The target is the pyrimidine 5'-nucleotidase YjjG from Streptococcus.

Target sequence: MKQWIFFDLGSTLIDERETYHNFREHCLEVLYEAGHTLSLEEFEAKMIAFAKENKDPVKETWTFFAPSALSRPKWDHTTDILFQDVATVLGELSKSYRLGIIANQQENLAERLERFELGSYFGVVVGSADVGFSKPDLAIFEYALEKAGISPQEAIYVGDRIDNDMIPAKKLGMTTIWIRQGLGKHNQENPAFPCDYMVEKVSDLLRIL

Starting minibinder: SKEEVVQGMKELLEKIKAKGFSASEFHLKKYIENSELYTTEELQAILDDHQEKFDYFTGDPDF

Folding the sequences together gives this model.
């Protein structure tokens, strides 16, 4: 029986669309100052192309356009907001499941969850910069399962990326739900590691859980 | 030697603990405790991997 649902954060519970827009603009500003002129459309098209290859669109697109010595702009979380219905969905799911977070995030993830008024929902909160491992490394998932005191077969993982979320969770034997939001919606399912469920938005989880 | 690799792992573990990297601590501690189950080459790869991740998170990590 499934006892826990673990969530990704970015593009799963947090709507990063404005943050992505601002990031692309900042990348273009830095590239322009370094003598490289590029349109937002060209940069975004390359991000989508890498997403279709199941690659990290932020890192890969920067590496594609920028000289190796030029530092990529930092990700700025100040324009992040919750997707519609997140608190309602978490409240309903918490009636039947324990809830957790496994996310690649800057340090102090628990404080960030408090800013969104989500902290009380999660019994296990694992952020990469807080714990020293990142997705897709199995080690971060294994640590979260240890903290929860459960086997992978008793856990569900919800995330937006095939590469960072679905494949590693499936490899461990967790139930996988691919939420097709953000750039991850362009990913390609891997036949060797098929997702158990696919949904388009957070509220869809109430229909299948 | 395996003893030298394990000593390097213990030294890295102390740095990991000082930074509070709890997943790194959890996994590296288990490898140290069970070092007899691994070859020296396997332990060196584990140490190198943990060192690389430590350097990443104490530097300027991407998110």
């Amino acid at each position: 029986m499934k006892q826990w649902i673990f969530f990704d954060l970015g593009s799963t519970l947090i709507d990063e669309r404005e943050t992505y827009h601002n990031f692309r603009e900042h990348c273009l500003e830095v590239l322009y100052e370094a003598g490289h002129t590029l349109s937002l459309e060209e940069f975004e098209a390359k991000m989508i192309a890498f997403a279709k290859e199941n690659k990290d669109p932020v890192k890969e697109t920067w590496t594609f356009f920028a000289p190796s010595a030029l530092s990529r702009p930092k990700w700025d979380h100040t324009t992040d907001i919750l997707f519609q219905d997140v608190a309602t969905v978490l409240g309903e799911l918490s009636k039947s499941y324990r809830l957790g977070i496994i996310a690649n995030q800057q340090e102090n993830l628990a404080e960030r969850l408090e800013r969104f008024e989500l902290g009380s929902y999660f019994g296990v909160v694992v952020g990469s910069a807080d714990v020293g491992f990142s997705k897709p490394d199995l080690a971060i998932f294994e640590y979260a399962l240890e903290k929860a005191g459960i086997s992978p077969q008793e856990a569900i993982y919800v995330g937006d990326r095939i590469d960072n979320d679905m494949i590693p969770a499936k490899k461990l034997g967790m139930t996988t739900i691919w939420i097709r939001q953000g750039l991850g919606k362009h990913n390609q399912e891997n036949p060797a590691f098929p997702c158990d469920y696919m949904v388009e938005k957070v509220s869809d989880l109430l229909r299948i859980l | 030697s395996k003893e030298e690799v394990v000593q390097g792992m213990k030294e890295l573990l102390e740095k990991i603990k000082a930074k509070g990297f709890s997943a790194s601590e959890f996994h590296l501690k288990k490898y140290i405790e069970n070092s007899e189950l691994y070859t020296t080459e396997e332990l060196q790869a584990i140490l190198d991997d943990h060192q690389e991740k430590f350097d990443y998170f104490t530097g300027d990590p991407d998110f």

Every structure and outcome here is a computed prediction, and none comes from an experiment.

The first candidate makes the swap T58A in the binder's third helix, where T58 has no lasting contact with the target. The variant should, by prediction, bind more tightly than the starting design. A58 makes no steady contact either, so the interface doesn't explain the gain, though alanine may suit a helix better than threonine does. This design becomes the template, the best so far, on which new swaps are made.

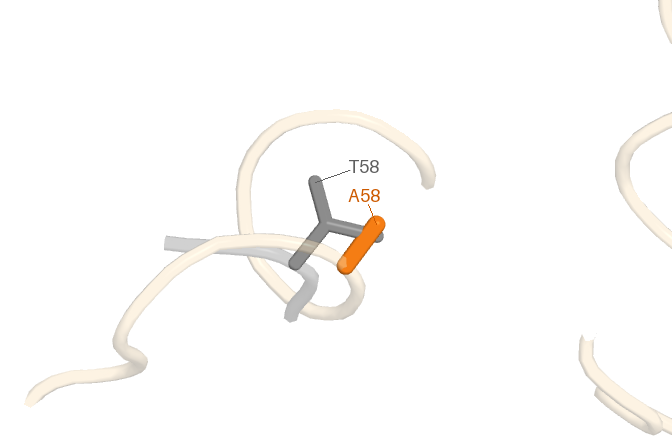
T58A, with the old side chain gray and the new one orange; target residues, blue in close-ups, are too distant to draw here. In every panel, a dashed line is a polar contact in that particular model; only those that persist from model to model count as bonds in the text.

Next come F26Y and F57L together. In the binder's second helix, F26 rests against the target's Y143 and E146, while F57, in the third, covers the target's S128, A129, G132 and F133. Honestly, the modelled mutant looks like a big step backward, and neither swap is kept. It has no reliable placement on the target. The added hydroxyl at 26 or the missing ring at 57 could spoil the fit, but the pairing hides which matters.

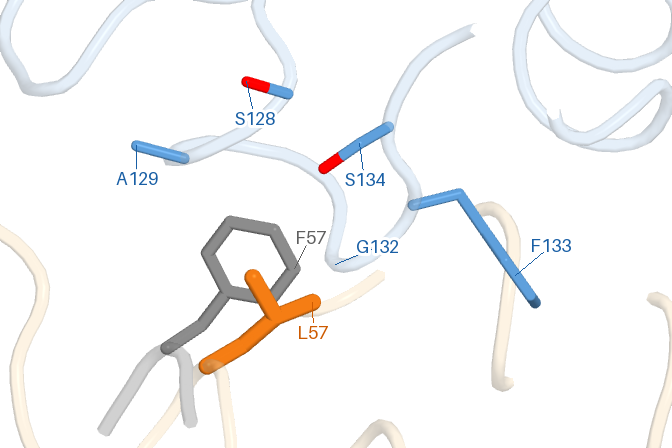
F57L beside the target's S128, A129, G132, F133 and S134.

Another pair is A18V and F21L. The binder's A18, in the first helix, has no steady partner on the target, while its loop residue F21 lies against the target's V131 and G132. Swapping in both is predicted to leave a weaker binder than the template. L21 reaches the same target residues, and V18 still makes no lasting contact. Leucine may cover this patch less well than a flat ring, or valine may unsettle the helix.

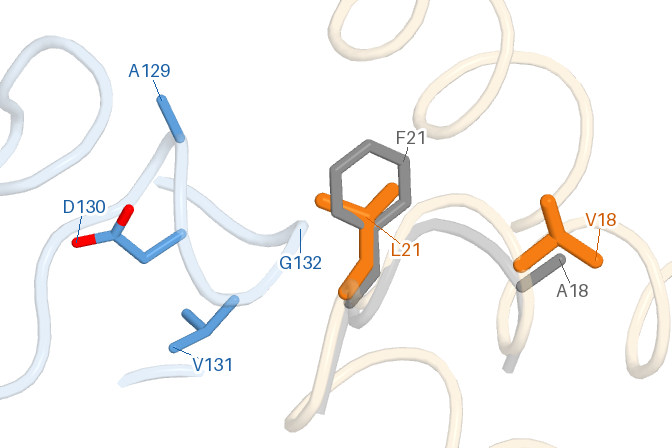
F21L and A18V, with the target's A129, D130, V131 and G132.

H50N and F63H change two of the binder's rings. H50, in the third helix, sits against the target's F133, and F63, at the tip of the binder's tail, meets the target's Q105, Q106 and A129. The prediction is that the pair may render the binder less potent at binding than the template. N50 only grazes F133. H63 stays against Q106 and gains a backbone hydrogen bond with it, but leaves Q105 and A129. Elsewhere, the binder's S24 picks up contact with F133, and its H27 loses a hydrogen bond to the backbone of the target's A139. Both swaps give up ring surface, so either could be responsible.

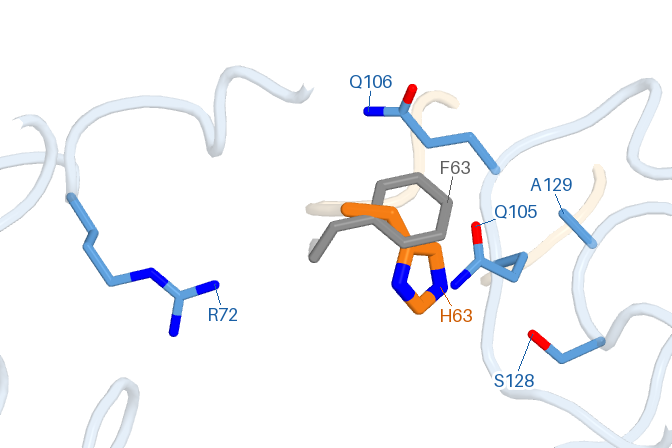
F63H among the target's R72, Q105, Q106, S128 and A129.

K53I changes a lysine in the binder's third helix that leans on the target's F133 and forms a salt bridge with the target's D137. The computed outcome for engagement of the target is a large loss. No dependable bound arrangement emerges. Lysine offers a greasy stem to the ring and a positive tip to the aspartate, and isoleucine, shorter and uncharged, probably cannot do both jobs.

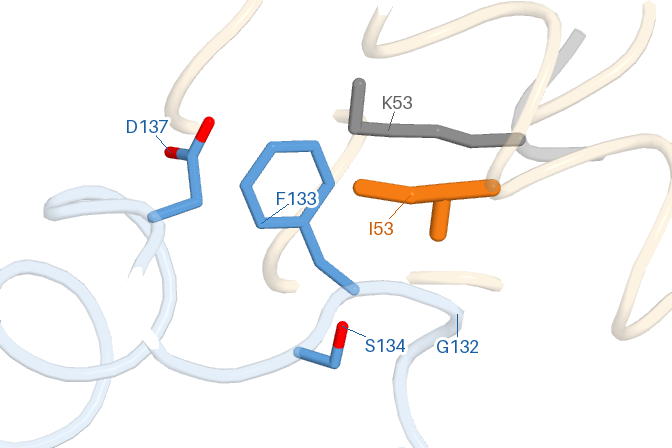
K53I near the target's G132, F133, S134 and D137.

F21V returns to the binder's loop, changing only the ring that meets the target's V131 and G132. With F21V in place, the target is expected to be engaged far worse than by the template. The variant cannot be placed with confidence. Valine is short and branches right beside the backbone, so it may fail to reach the surface that phenylalanine covers.

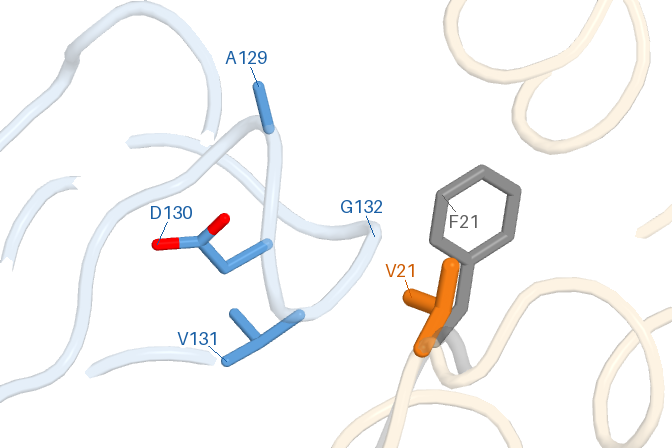
F21V laid onto the earlier design's pose, by the target's A129, D130, V131 and G132.

F57N alters the binder ring that spans the target's S128, A129, G132 and F133, this time with no accompanying swap. The F57N variant is predicted to bind much less tightly than the template. Where it would sit is uncertain. Small target residues such as alanine and glycine leave a shallow surface that a broad ring can lie across, and a small polar amide is probably a poor substitute. The earlier candidate containing F57L fits this reading too.

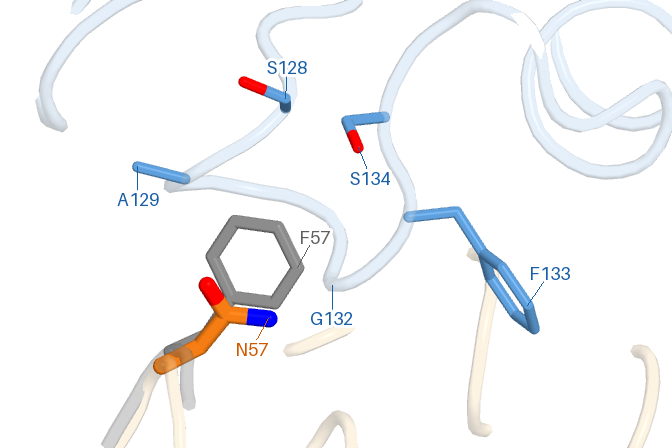
F57N overlaid on the earlier design's pose, with the target's S128, A129, G132, F133 and S134.

F21I puts another hydrophobic side chain where the binder's F21 touches the target's V131 and G132. Honestly, the computed result looks like a long step backward from the template. No trustworthy complex comes out of it. Isoleucine and valine both branch at the first side-chain carbon, whereas leucine, which keeps the contacts, branches farther out. That suggests early branching is especially awkward in this loop, and none of the three candidates matches the one with phenylalanine.

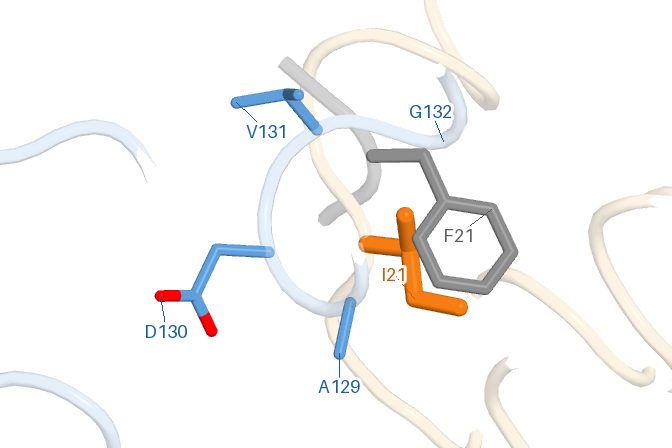
F21I next to the target's A129, D130, V131 and G132.

S22P sits at the start of the binder's second helix, where S22 hydrogen-bonds to the target's Y143. Swapping in proline is predicted to leave a far weaker binder than the template. The variant finds no convincing position on the target. Proline has no hydroxyl to offer the tyrosine, and its rigid ring may also disturb the binder's neighbouring A23 and S24, whose backbones both hydrogen-bond to the backbone of the target's V131.

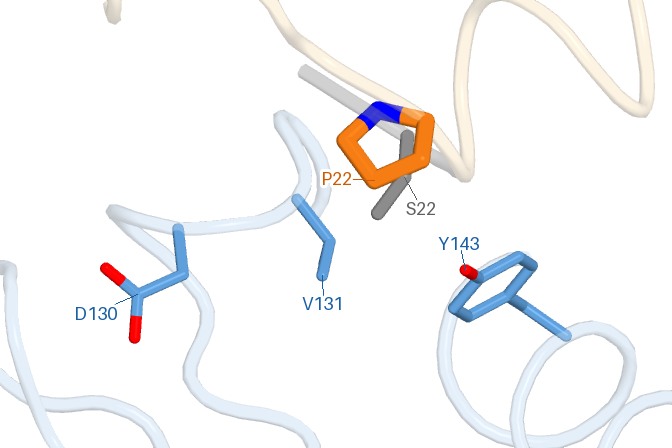
S22P with the target's D130, V131 and Y143.

F63S changes the binder's last residue, whose ring lies against the target's Q105, Q106 and A129. In the prediction, this may render the binder much less potent at binding than the template. S63 merely brushes A129. The binder's D62 also loses its salt bridge with the target's R72, and its S24 loses a hydrogen bond to the backbone of the target's V131. A small polar residue probably fails to hold the tail down, with effects that spread along the interface.

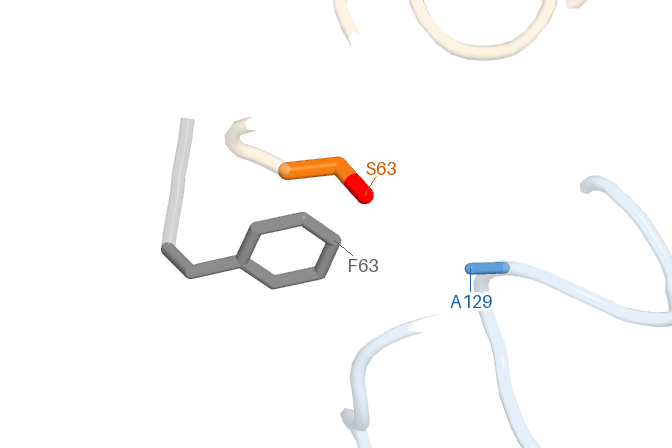
F63S by the target's A129, with the old binder laid onto the new pose.

F26H exchanges one ring for another where the binder's second helix meets the target's Y143 and E146. The modelled outcome for target engagement is a heavy loss against the template. The bound arrangement is too uncertain to read contacts from. Histidine is smaller and more polar than phenylalanine, so it seems that being aromatic is not enough here.

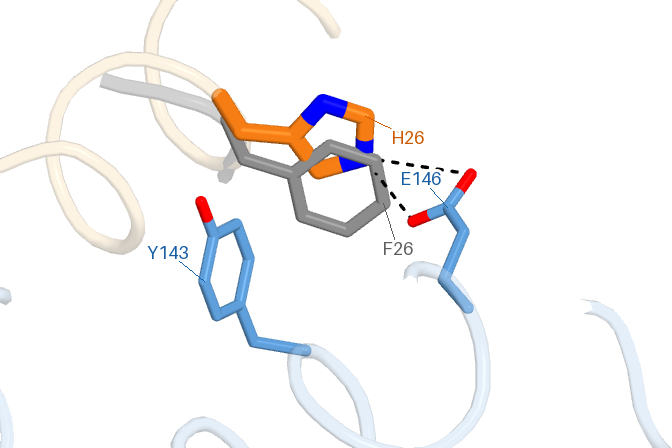
F26H facing the target's Y143 and E146.

A23K is also in the binder's second helix. A23 tucks its methyl group against the target's V131 and Y143, while its backbone hydrogen-bonds to that of V131. With A23K in place, predicted engagement of the target is far poorer than with the template. No reliable binding position is found. There is probably no room for a long, charged side chain where the two backbones come so close.

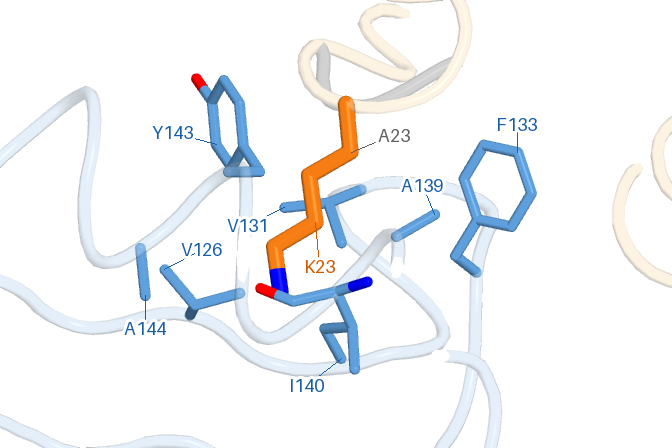
A23K set onto the earlier design's pose, amid the target's V126, V131, F133, A139, I140, Y143 and A144.

F26I and F63Y arrive together. The binder's F26 contacts the target's Y143 and E146, and its F63 contacts the target's Q105, Q106 and A129. By the computation, this variant should bind far less tightly than the template. Its placement is unresolved, and the two swaps cannot be separated. Still, every candidate that replaces F26 fares badly, which is consistent with a preference for phenylalanine there.

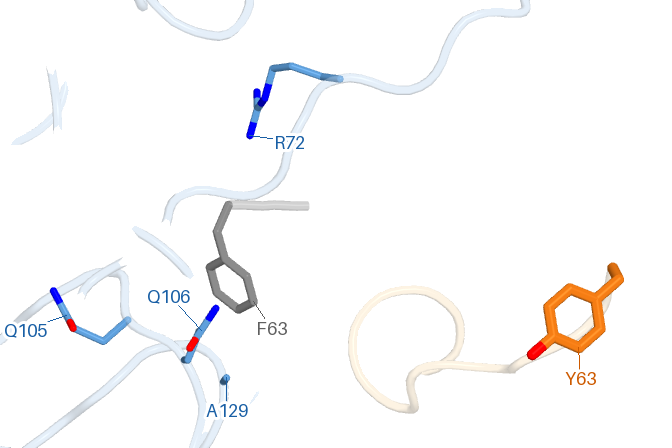
F63Y superimposed on the earlier design's pose, near the target's R72, Q105, Q106 and A129.

H27F and F63V make up the next candidate. In the binder's second helix, H27 lies against the target's F133, A139 and E142 and hydrogen-bonds to the backbone of A139. In the tail, F63 covers the target's Q105, Q106 and A129. Honestly, the modelled mutant looks like an improvement, and both swaps join the template. F27 gives up the hydrogen bond but keeps those neighbours and adds the target's Y143, while the binder's A23 now reaches F133. V63 holds on to Q105 and Q106 but not A129. A nonpolar ring between two target aromatics is a plausible source of the gain, and valine may anchor the tail in a way serine cannot, but neither swap is tested alone.

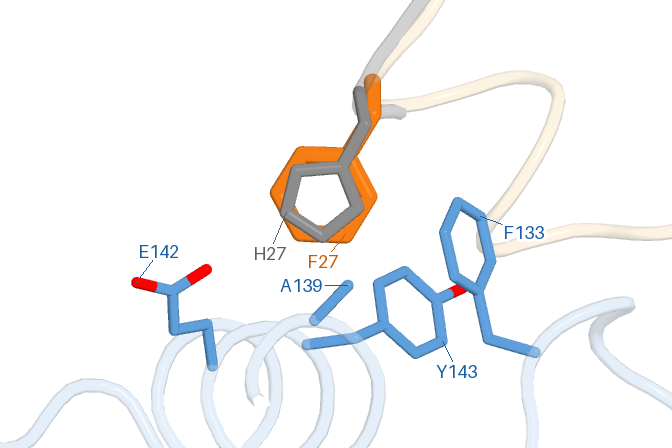
H27F alongside the target's F133, A139, E142 and Y143.

H50F revisits the histidine in the binder's third helix that rests on the target's F133. Swapping in phenylalanine is predicted to make a stronger binder than the template, so the swap is kept. F50 has the same partner, and a larger, greasier ring probably covers it better. That agrees with the earlier candidate in which the small, polar N50 hardly reaches F133.

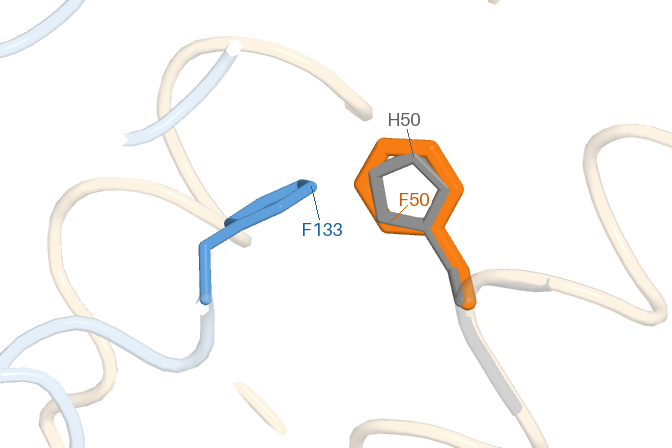
H50F beside the target's F133.

The best design overall carries H27F, H50F, T58A and F63V. It is predicted to bind far better than the starting design, and its interface is modelled with confidence.

Final sequence: SKEEVVQGMKELLEKIKAKGFSASEFFLKKYIENSELYTTEELQAILDDFQEKFDYFAGDPDV

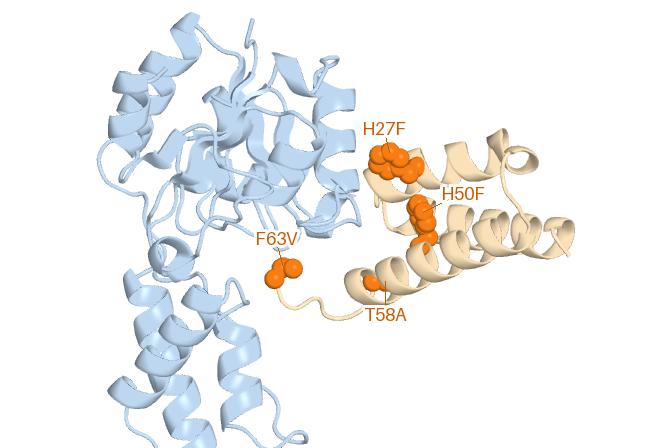
The whole final complex, with the target pale blue, the binder pale orange and the side chains that differ from the start as orange spheres.

The predictions favor a binder that surrounds the target's F133 and Y143 with nonpolar rings. That means phenylalanine at binder positions 27, 50 and 57 around F133, at 26 against Y143 and E146, and at 21 over the target's G132. Where the backbones meet at the target's V131, they favor keeping the binder's S22, A23 and S24, which are small and make hydrogen bonds.

They also favor the binder's K53, which both leans on the target's F133 and pairs with its D137. In the binder's tail, D60 and D62 form salt bridges with the target's K74 and R72, though neither is varied, and position 63 appears to want a nonpolar side chain such as valine or phenylalanine. Alanine is preferred to threonine at 58, without a contact to explain it.

The swaps the predictions argue against are branched aliphatic side chains at 21, proline at 22, a long charged residue at 23, loss of the lysine at 53, and smaller polar residues at 26, 57 or 63.